# Nanobody mutations against a bacterial YdhG-like domain-containing protein

Target sequence: MSAPVVPADVVLALSRHPARVRKQLLDIRLTIFATASATGGVGPLTETLKWGEPAYLTEKTRSGTTIRLGISKLAPDKAAVFFNCRTNLVENFRAHFADTFDFEGNRALIVPASMPLEETPLALCLRMALTYHRRDNG

Starting nanobody (VHH): EVQLVESGGGLVQPGGSLTLSCAASGFTSSIDFMAWYRQAPGKKRELVAGIDDGGKTYYMDSVKGRFTISRDNAKNSVYLQMNSLRAEDTAVYYCAALPIGYGSKSYWGQGTLVTVSS

Here is the predicted structure of the unmutated complex.
Amino acid sequence: MSAPVVPADVVLALSRHPARVRKQLLDIRLTIFATASATGGVGPLTETLKWGEPAYLTEKTRSGTTIRLGISKLAPDKAAVFFNCRTNLVENFRAHFADTFDFEGNRALIVPASMPLEETPLALCLRMALTYHRRDNG
Amino acid sequence: EVQLVESGGGLVQPGGSLTLSCAASGFTSSIDFMAWYRQAPGKKRELVAGIDDGGKTYYMDSVKGRFTISRDNAKNSVYLQMNSLRAEDTAVYYCAALPIGYGSKSYWGQGTLVTVSS
């Protein structure tokens, strides 16, 4: 399944980044939609802007927490994926995947520039965010 | 109750092999990621190998080609085949699990000691 056409406001938001980082962000966007499609109970994503950054929400199902795309000032040459800092997502990702990703505080996962996304556990991290509030327990 | 039970640790000579097993029970949802970590005395815990529910594997560089992780989803079990063991592999090995739907909470076993010594 392919991702929807990138909305004009998302195109504009991403156009402010250098081409290499913009390509990374678009590839992560594709991974977000692919992960949502492959994961039961997530449903359609709402794609919008929050604070000028692309944001992905599970508004219909409310299964997950918001994912945002951007860059960290600490690593502006690499794409960053932002998660709600009140969740334990980044804490757990750091505990498990610090050999693959860098992290900023309890809010950001920083994606390596030199590694294809499919060779990383990014899709697993996204699935955990997209199902964060799911209490099906079974 | 949630339990992770490791087994298979022991004393082995350099160049030898061991298989670690971890059985997970008490989970009410599927387990997205199972992994082995290790911790030597005075050192931080490090990821050795991981496997997701689709069978995709992850390895630290120093164990690639020597260690193989696998899982049996019917038994909620994960295995670590360790070959060509070196003294540097000596550590307590911990099983970990990340179940879907629990807000990414990690569960840890109590550990099994692997000693590689002449």
């Amino acid at each position: 399944m392919s991702a929807p056409v990138v909305p004009a406001d998302v195109v504009l938001a991403l156009s402010r980044h250098p081409a290499r980082v913009r390509k990374q962000l678009l590839d992560i966007r594709l991974t977000i939609f692919a992960t949502a499609s492959a994961t039961g109970g997530v449903g359609p994503l709402t794609e919008t802007l929050k604070w000028g950054e692309p944001a992905y929400l599970t508004e219909k199902t409310r299964s997950g927490t918001t994912i945002r795309l951007g860059i960290s000032k600490l690593a502006p040459d690499k794409a960053a994926v932002f998660f709600n800092c009140r969740t334990n997502l980044v804490e757990n990702f750091r505990a498990h995947f610090a050999d693959t990703f860098d992290f900023e505080g309890n809010r950001a996962l920083i994606v390596p520039a030199s590694m294809p996304l499919e060779e990383t556990p990014l899709a697993l991290c996204l699935r955990m965010a997209l199902t964060y509030h799911r209490r099906d327990n079974g | 109750e949630v339990q992770l039970v490791e087994s298979g640790g022991g004393l082995v000579q350099p160049g030898g092999s061991l298989t670690l097993s971890c059985a997970a029970s008490g989970f009410t949802s599927s387990i997205d990621f199972m992994a082995w970590y290790r911790q030597a005395p005075g050192k931080k815990r490090e990821l050795v190998a991981g496997i997701d529910d689709g069978g995709k594997t992850y390895y630290m560089d120093s164990v690639k080609g020597r260690f193989t992780i696998s899982r049996d989803n019917a038994k909620n079990s994960v295995y670590l085949q360790m070959n060509s063991l070196r003294a540097e592999d000596t550590a307590v090995y911990y099983c970990a699990a990340l179940p879907i739907g629990y807000g990414s909470k990690s569960y840890w076993g109590q550990g099994t000691l692997v000693t590689v010594s002449s």

The site comprised two helical stretches of the target and the loop after them. The first stretch presented N92, H96 and F97, the second ran from E118 through L124, R127 and M128 to T131, and the loop continued from Y132 to G138. The starting nanobody met this surface with all three CDRs and its framework residues Y37 and W108. Numbering is sequential along each chain, not by an antibody scheme.

Every structure here was computed, and all statements about binding were inferred from those models without measurement. Each mutant was made from the current lead, the best design up to that point, and compared with it.

## D52E

Here is the call for D52E: predicted binding was sharply up. In the binder's CDR2, D52 had made no steady contact, whereas glutamate formed a salt bridge with target R127. The charge was the same, so the extra methylene probably helped by bringing the side chain within reach of the helix. This mutant became the lead.

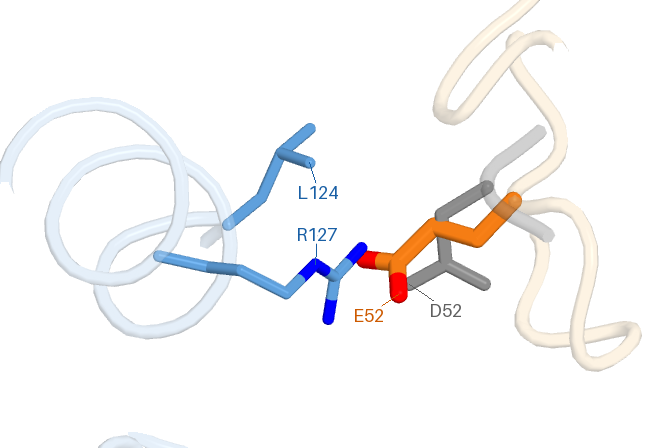
D52E beside target L124 and R127, with the old side chain in gray, the new one in orange and target residues in blue. Here and below, any dashes link polar atoms that lie close in one sampled model; the text follows the consensus of the predictions, so the two can differ.

## S106E

Against the current lead, S106E likely lost on binding, and by a wide margin. The CDR3 serine had hydrogen-bonded to target N92 and H96 while resting against the histidine. The mutant could not be placed reliably on the target, perhaps because a longer, charged side chain did not fit this close polar contact. S106 was kept.

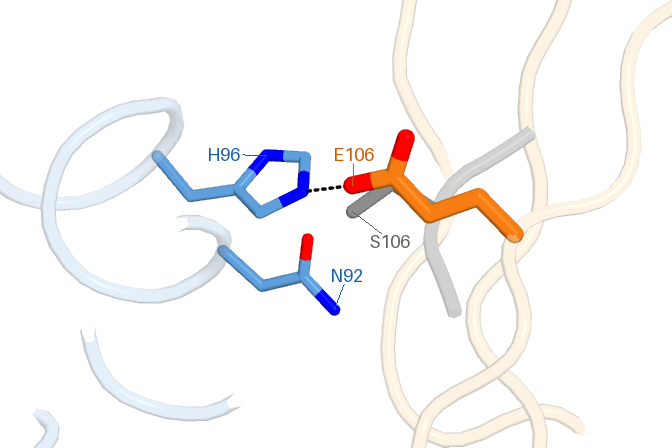
S106E with target N92 and H96.

## Y58M/S104N

Introducing Y58M/S104N left predicted affinity about unchanged. In CDR2, methionine lay against target P121 as tyrosine had. In CDR3, asparagine kept the serine's main-chain hydrogen bond to target N92, added a bond to the backbone of M128, and leaned on M128 and Y132. The added contacts brought no net gain, and neither mutation was carried forward.

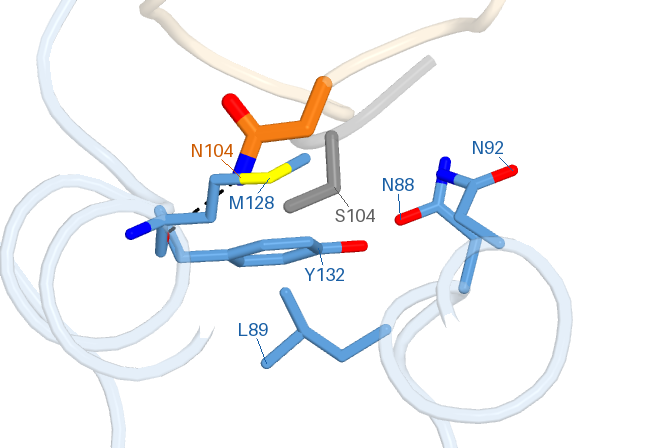
S104N among target N88, L89, N92, M128 and Y132.

## F33L/E52Y

With F33L/E52Y engineered in, the binder was predicted to be a far looser partner. F33 in CDR1 had nestled against target F97 and L124, and binder E52 had paired with target R127. The mutant gave up both the aromatic ring at 33 and the charge at 52, and had no dependable bound model. The loss could not be assigned to either mutation alone, and both were dropped.

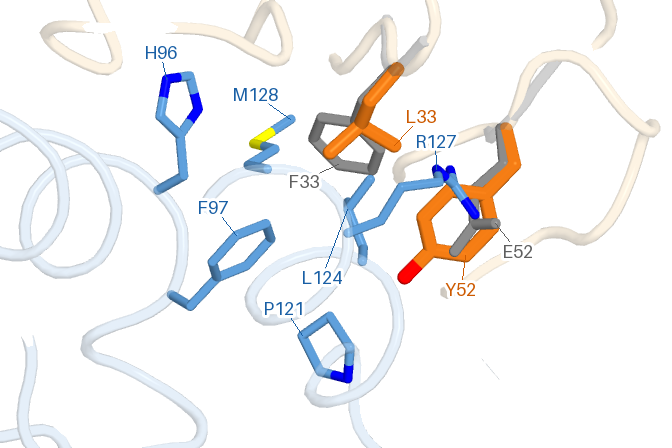
F33L/E52Y laid onto the earlier design's pose, near target F97, L124 and R127.

## S106Y

Consider S106Y, which greatly worsened predicted binding. It put a bulky ring where the binder's serine had bonded to target N92 and H96, and the binding geometry became uncertain. Tyrosine also carries a hydroxyl, so the serine's value probably lay in its small size and in holding that group near the backbone. The lead was unchanged.

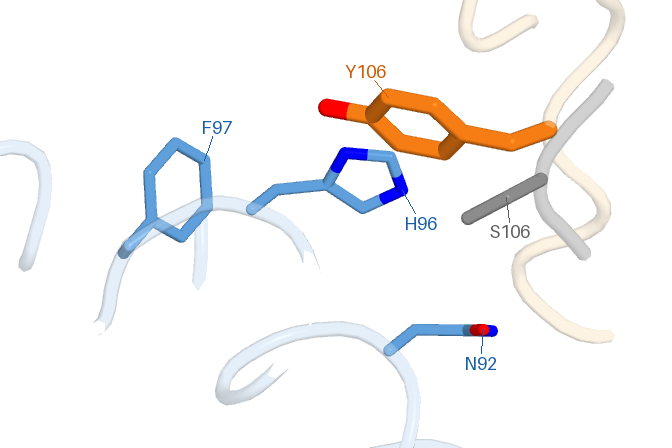
S106Y with target N92, H96 and F97.

## K56S

The K56S mutant was assessed next, and its computed binding was much weaker than the current lead's. The CDR2 lysine had donated a hydrogen bond to the backbone of target E118, at one end of the site. Serine was presumably too short to span that gap, although no trustworthy complex emerged to confirm it. K56 stayed.

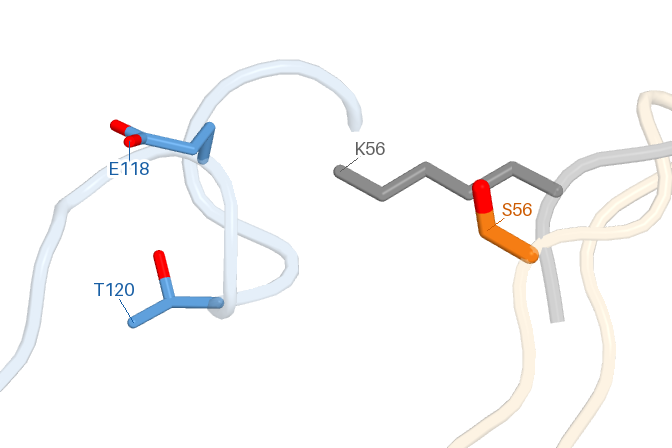
K56S with target E118 and T120.

## I100L

The call for I100L was that predicted binding went up. The CDR3 isoleucine had only grazed target R127, T131 and R134, while leucine settled against R127, M128 and R134. Nearby, binder D32 gained contact with target M128, and binder S104 bonded to the M128 backbone and met target Y132.

Leucine branches one carbon farther from the backbone than isoleucine, which may have let the same hydrophobic bulk fit better along these long target side chains. The lead now carried D52E/I100L.

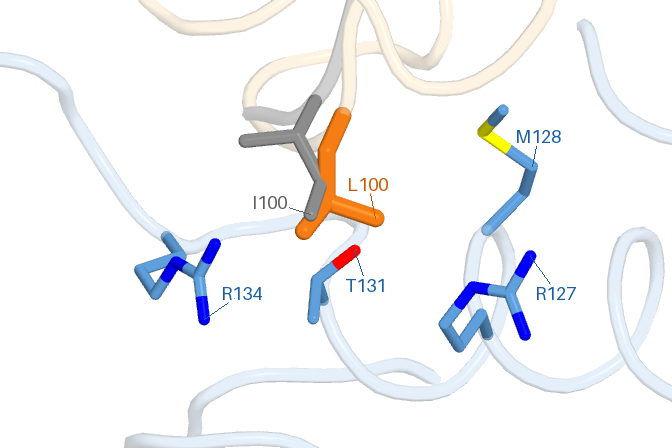
I100L with target R127, M128, T131 and R134.

## G101T/S106Y

Against the current lead, G101T/S106Y likely lost heavily on binding. In CDR3, G101 had skimmed target T131, Y132 and R134, and S106 had hydrogen-bonded to target H96. No convincing bound arrangement was found for the mutant. S106Y had already been damaging alone and could account for the result, leaving the effect of G101T unknown. Neither was retained.

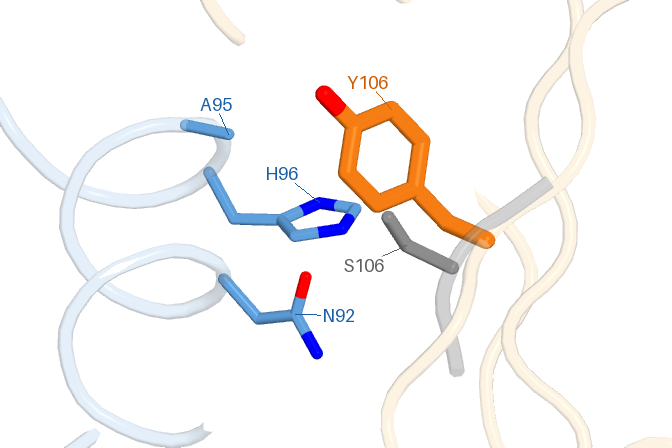
S106Y with target N92, A95 and H96.

## D32G

Introducing D32G left modelled affinity about where it was. The CDR1 aspartate had formed a salt bridge with target R127 and touched M128, while glycine only brushed L124 and R127. Binder E52 also lost its bridge to R127 and met target L124 instead. However, binder D53 took up a salt bridge with the arginine, which may have compensated. The lead kept D32.

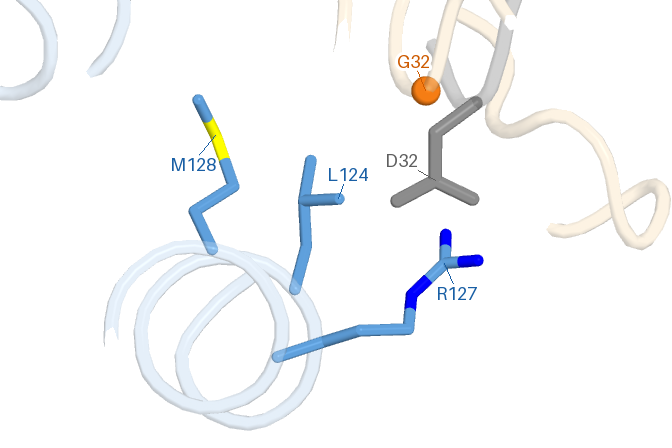
D32G with target L124, R127 and M128.

## F33Y

With F33Y built in, the binder was expected to be an essentially unchanged partner. Tyrosine sat against target F97 and L124 just as phenylalanine had, suggesting that the ring did the work and the hydroxyl was tolerated. Binder L100 lost contact with target R134, and binder S104 lost its bond to the backbone of target M128, at no evident net cost. F33Y was not adopted.

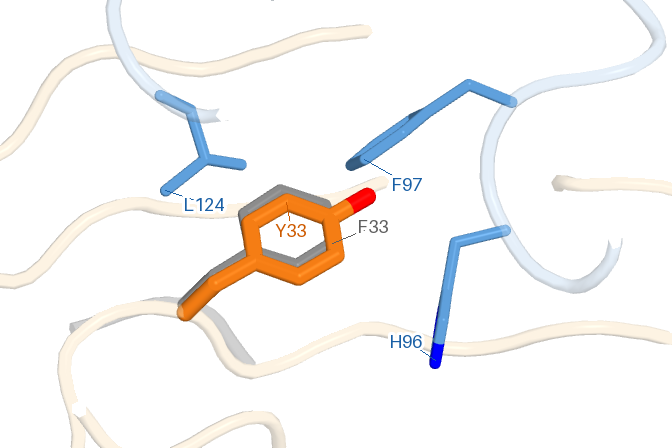
F33Y with target H96, F97 and L124.

## S29G/S106R

Consider S29G/S106R, which made computed binding far worse. In CDR1, glycine gave up the serine's contact with target D136. In CDR3, arginine lay along target A95 and H96 but lacked the serine's hydrogen bond to H96, and binder Y37 lost its bond to that histidine's backbone. Binder D53 also replaced E52 as a partner for target R127.

Disruption around H96 would fit the other large substitutions at binder position 106, although S29G may have contributed. Both mutations were discarded.

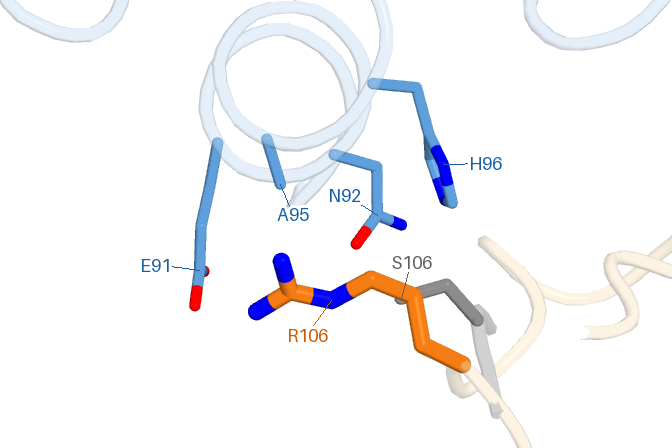
S106R with target E91, N92, A95 and H96.

## D32Q

For the D32Q mutant, predicted binding was on par with that of the current lead. The neutral amide traded the aspartate's salt bridge to target R127 and contact with M128 for a hydrogen bond to target T131. Binder D53 again paired with R127, suggesting that a neighbouring acid could stand in for D32. The lead stayed as it was.

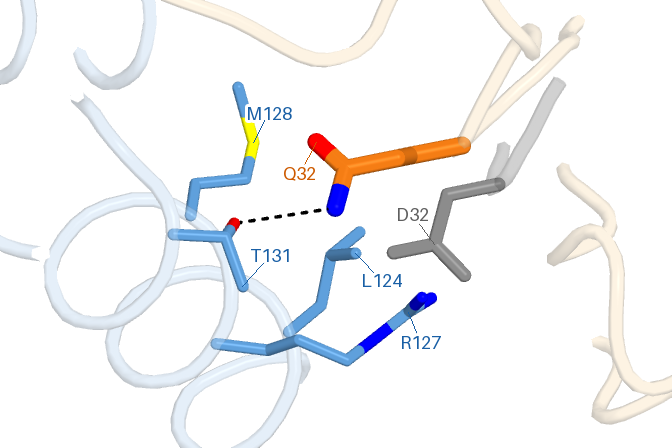
D32Q with target L124, R127, M128 and T131.

## K56R

Here is the call for K56R: predicted binding was steeply down. The binder's lysine had bonded to the backbones of target E118 and T120. Arginine kept the E118 bond and lay against that residue, but lost the T120 bond. Farther off, binder D32, L100 and G103 lost contacts with target M128, R134 and Y132, respectively.

Positive charge alone was apparently not enough, and lysine's compact tip may have suited these backbone carbonyls better. The contacts only partly explained so large a drop. K56 was kept.

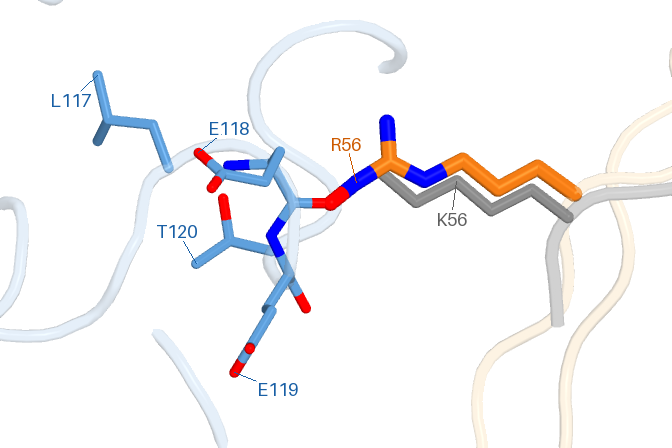
K56R with target L117, E118, E119 and T120.

## F33L/E52F

Set against the current lead, F33L/E52F likely lost badly on binding. The mutations removed the binder's F33 ring from target F97 and L124 and took away the E52 carboxylate that had paired with target R127. The mutant's position on the target was too uncertain to read new contacts from. F33L had now appeared in two poor mutants, but each time alongside an aromatic residue at 52. The pair was dropped.

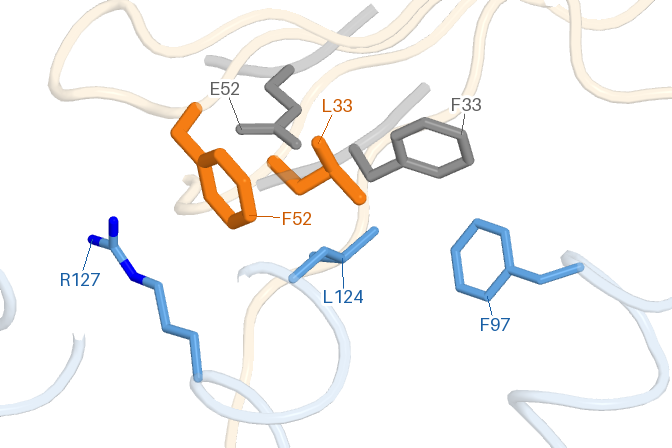
F33L/E52F with target F97, L124 and R127.

## E52Y/Y102N

Introducing E52Y/Y102N increased predicted affinity. In CDR2, tyrosine exchanged the salt bridge to target R127 for hydrophobic contact with L124. In CDR3, asparagine kept the backbone-to-backbone bond with target R134, gave up the old tyrosine's contact with R135, and hydrogen-bonded to the backbone of D136. Binder L47 and L98 both gained contact with target F97, while some contacts lapsed, including binder Y58 with target P121.

Either mutation could have driven the gain. Tyrosine was evidently acceptable at 52 in this setting, which cast more suspicion on F33L in the earlier pairs. Both mutations joined I100L in the new lead.

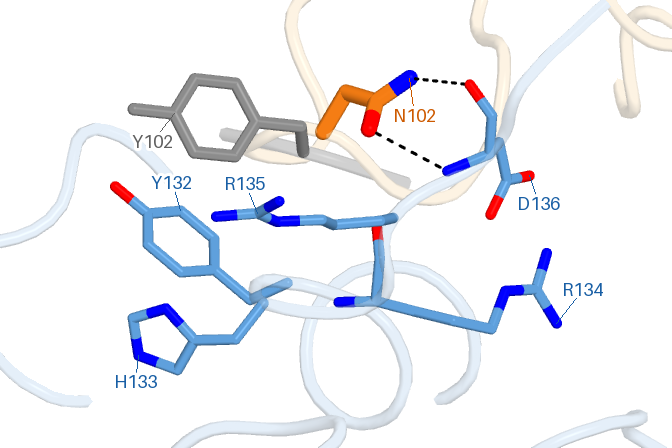
Y102N beside target residues Y132 through D136.

## D32P/F33S

With D32P/F33S engineered into CDR1, the target was predicted to find the binder a much looser partner. Proline made no lasting contact, whereas aspartate had touched target L124 and formed a salt bridge with R127. Serine still met L124 but did not reach target F97, and binder L98 came away from target F97 and M128.

Binder D53 picked up R127, as it had when changes at 32 were tolerated. Loss of the F33 ring was therefore a plausible cause, although proline may also have distorted the loop. Neither mutation was kept.

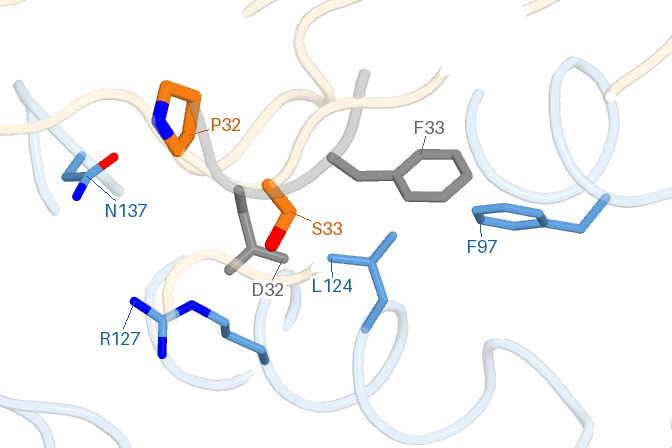
D32P/F33S with target F97, L124, R127 and N137.

## D32M/G103M

When D32M/G103M was assessed, its modelled binding was far weaker than the current lead's. Binder M32 lay against target L124, R127 and M128, and the salt bridge to R127 passed from binder D32 to D53. In CDR3, M103 kept the glycine's backbone bond with target Y132, leaned on that residue and added a main-chain bond to target N88.

Meanwhile, binder L98 lost target F97, and binder L100 lost target R127 and M128. The added bulk may have displaced these leucines, but the two mutations' effects could not be separated. The lead was retained.

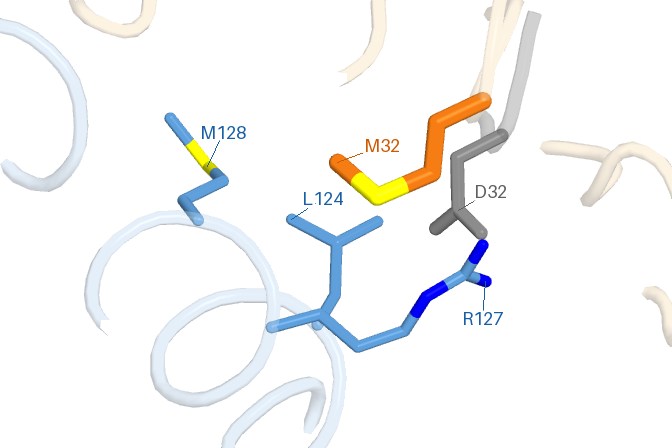
D32M with target L124, R127 and M128.

## D52Y/I100L/Y102N and what the target favors

The best design overall carried D52Y/I100L/Y102N, with position 52 having passed through glutamate. Its interface was modelled with confidence, and its predicted binding was far better than the starting nanobody's.

Final sequence: EVQLVESGGGLVQPGGSLTLSCAASGFTSSIDFMAWYRQAPGKKRELVAGIYDGGKTYYMDSVKGRFTISRDNAKNSVYLQMNSLRAEDTAVYYCAALPLGNGSKSYWGQGTLVTVSS

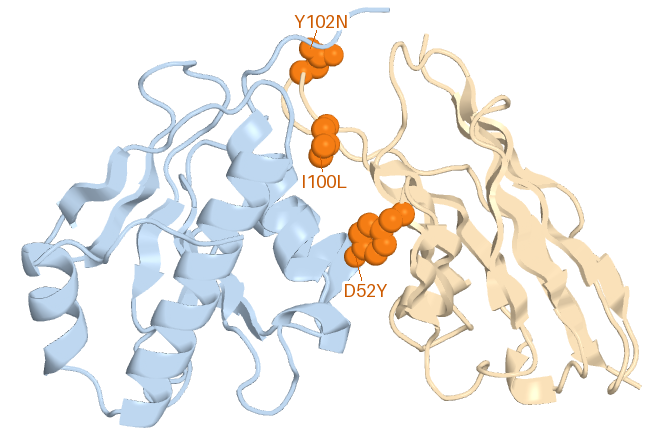
The whole final complex, with the target in pale blue, the binder in pale orange and side chains that differ from the start as orange spheres.

The predictions favored hydrophobic cover for target F97, L124 and M128. The binder supplied it with an aromatic ring at 33 (phenylalanine or tyrosine) and leucines at 47, 98 and 100, with leucine preferred to isoleucine at 100. Binder position 52 seemed to benefit from more reach than aspartate offered, whether as glutamate or, alongside N102, as tyrosine. Target R127 kept an acidic partner in the well-performing designs, but binder D53 could apparently substitute for D32.

Around that core, the models favored closely fitted polar contacts. Binder S106 hydrogen-bonded to target H96, flanked by framework Y37 and W108, and binder K56 reached the target backbone at E118. Small or polar binder residues at 101 to 104 hydrogen-bonded along the end of the target's helix and the loop beyond.

The predictions argued most directly against large side chains at binder position 106 and against serine or arginine at 56. On the weaker evidence of paired mutations, they also disfavored removing the ring at 33 or placing methionines at both 32 and 103.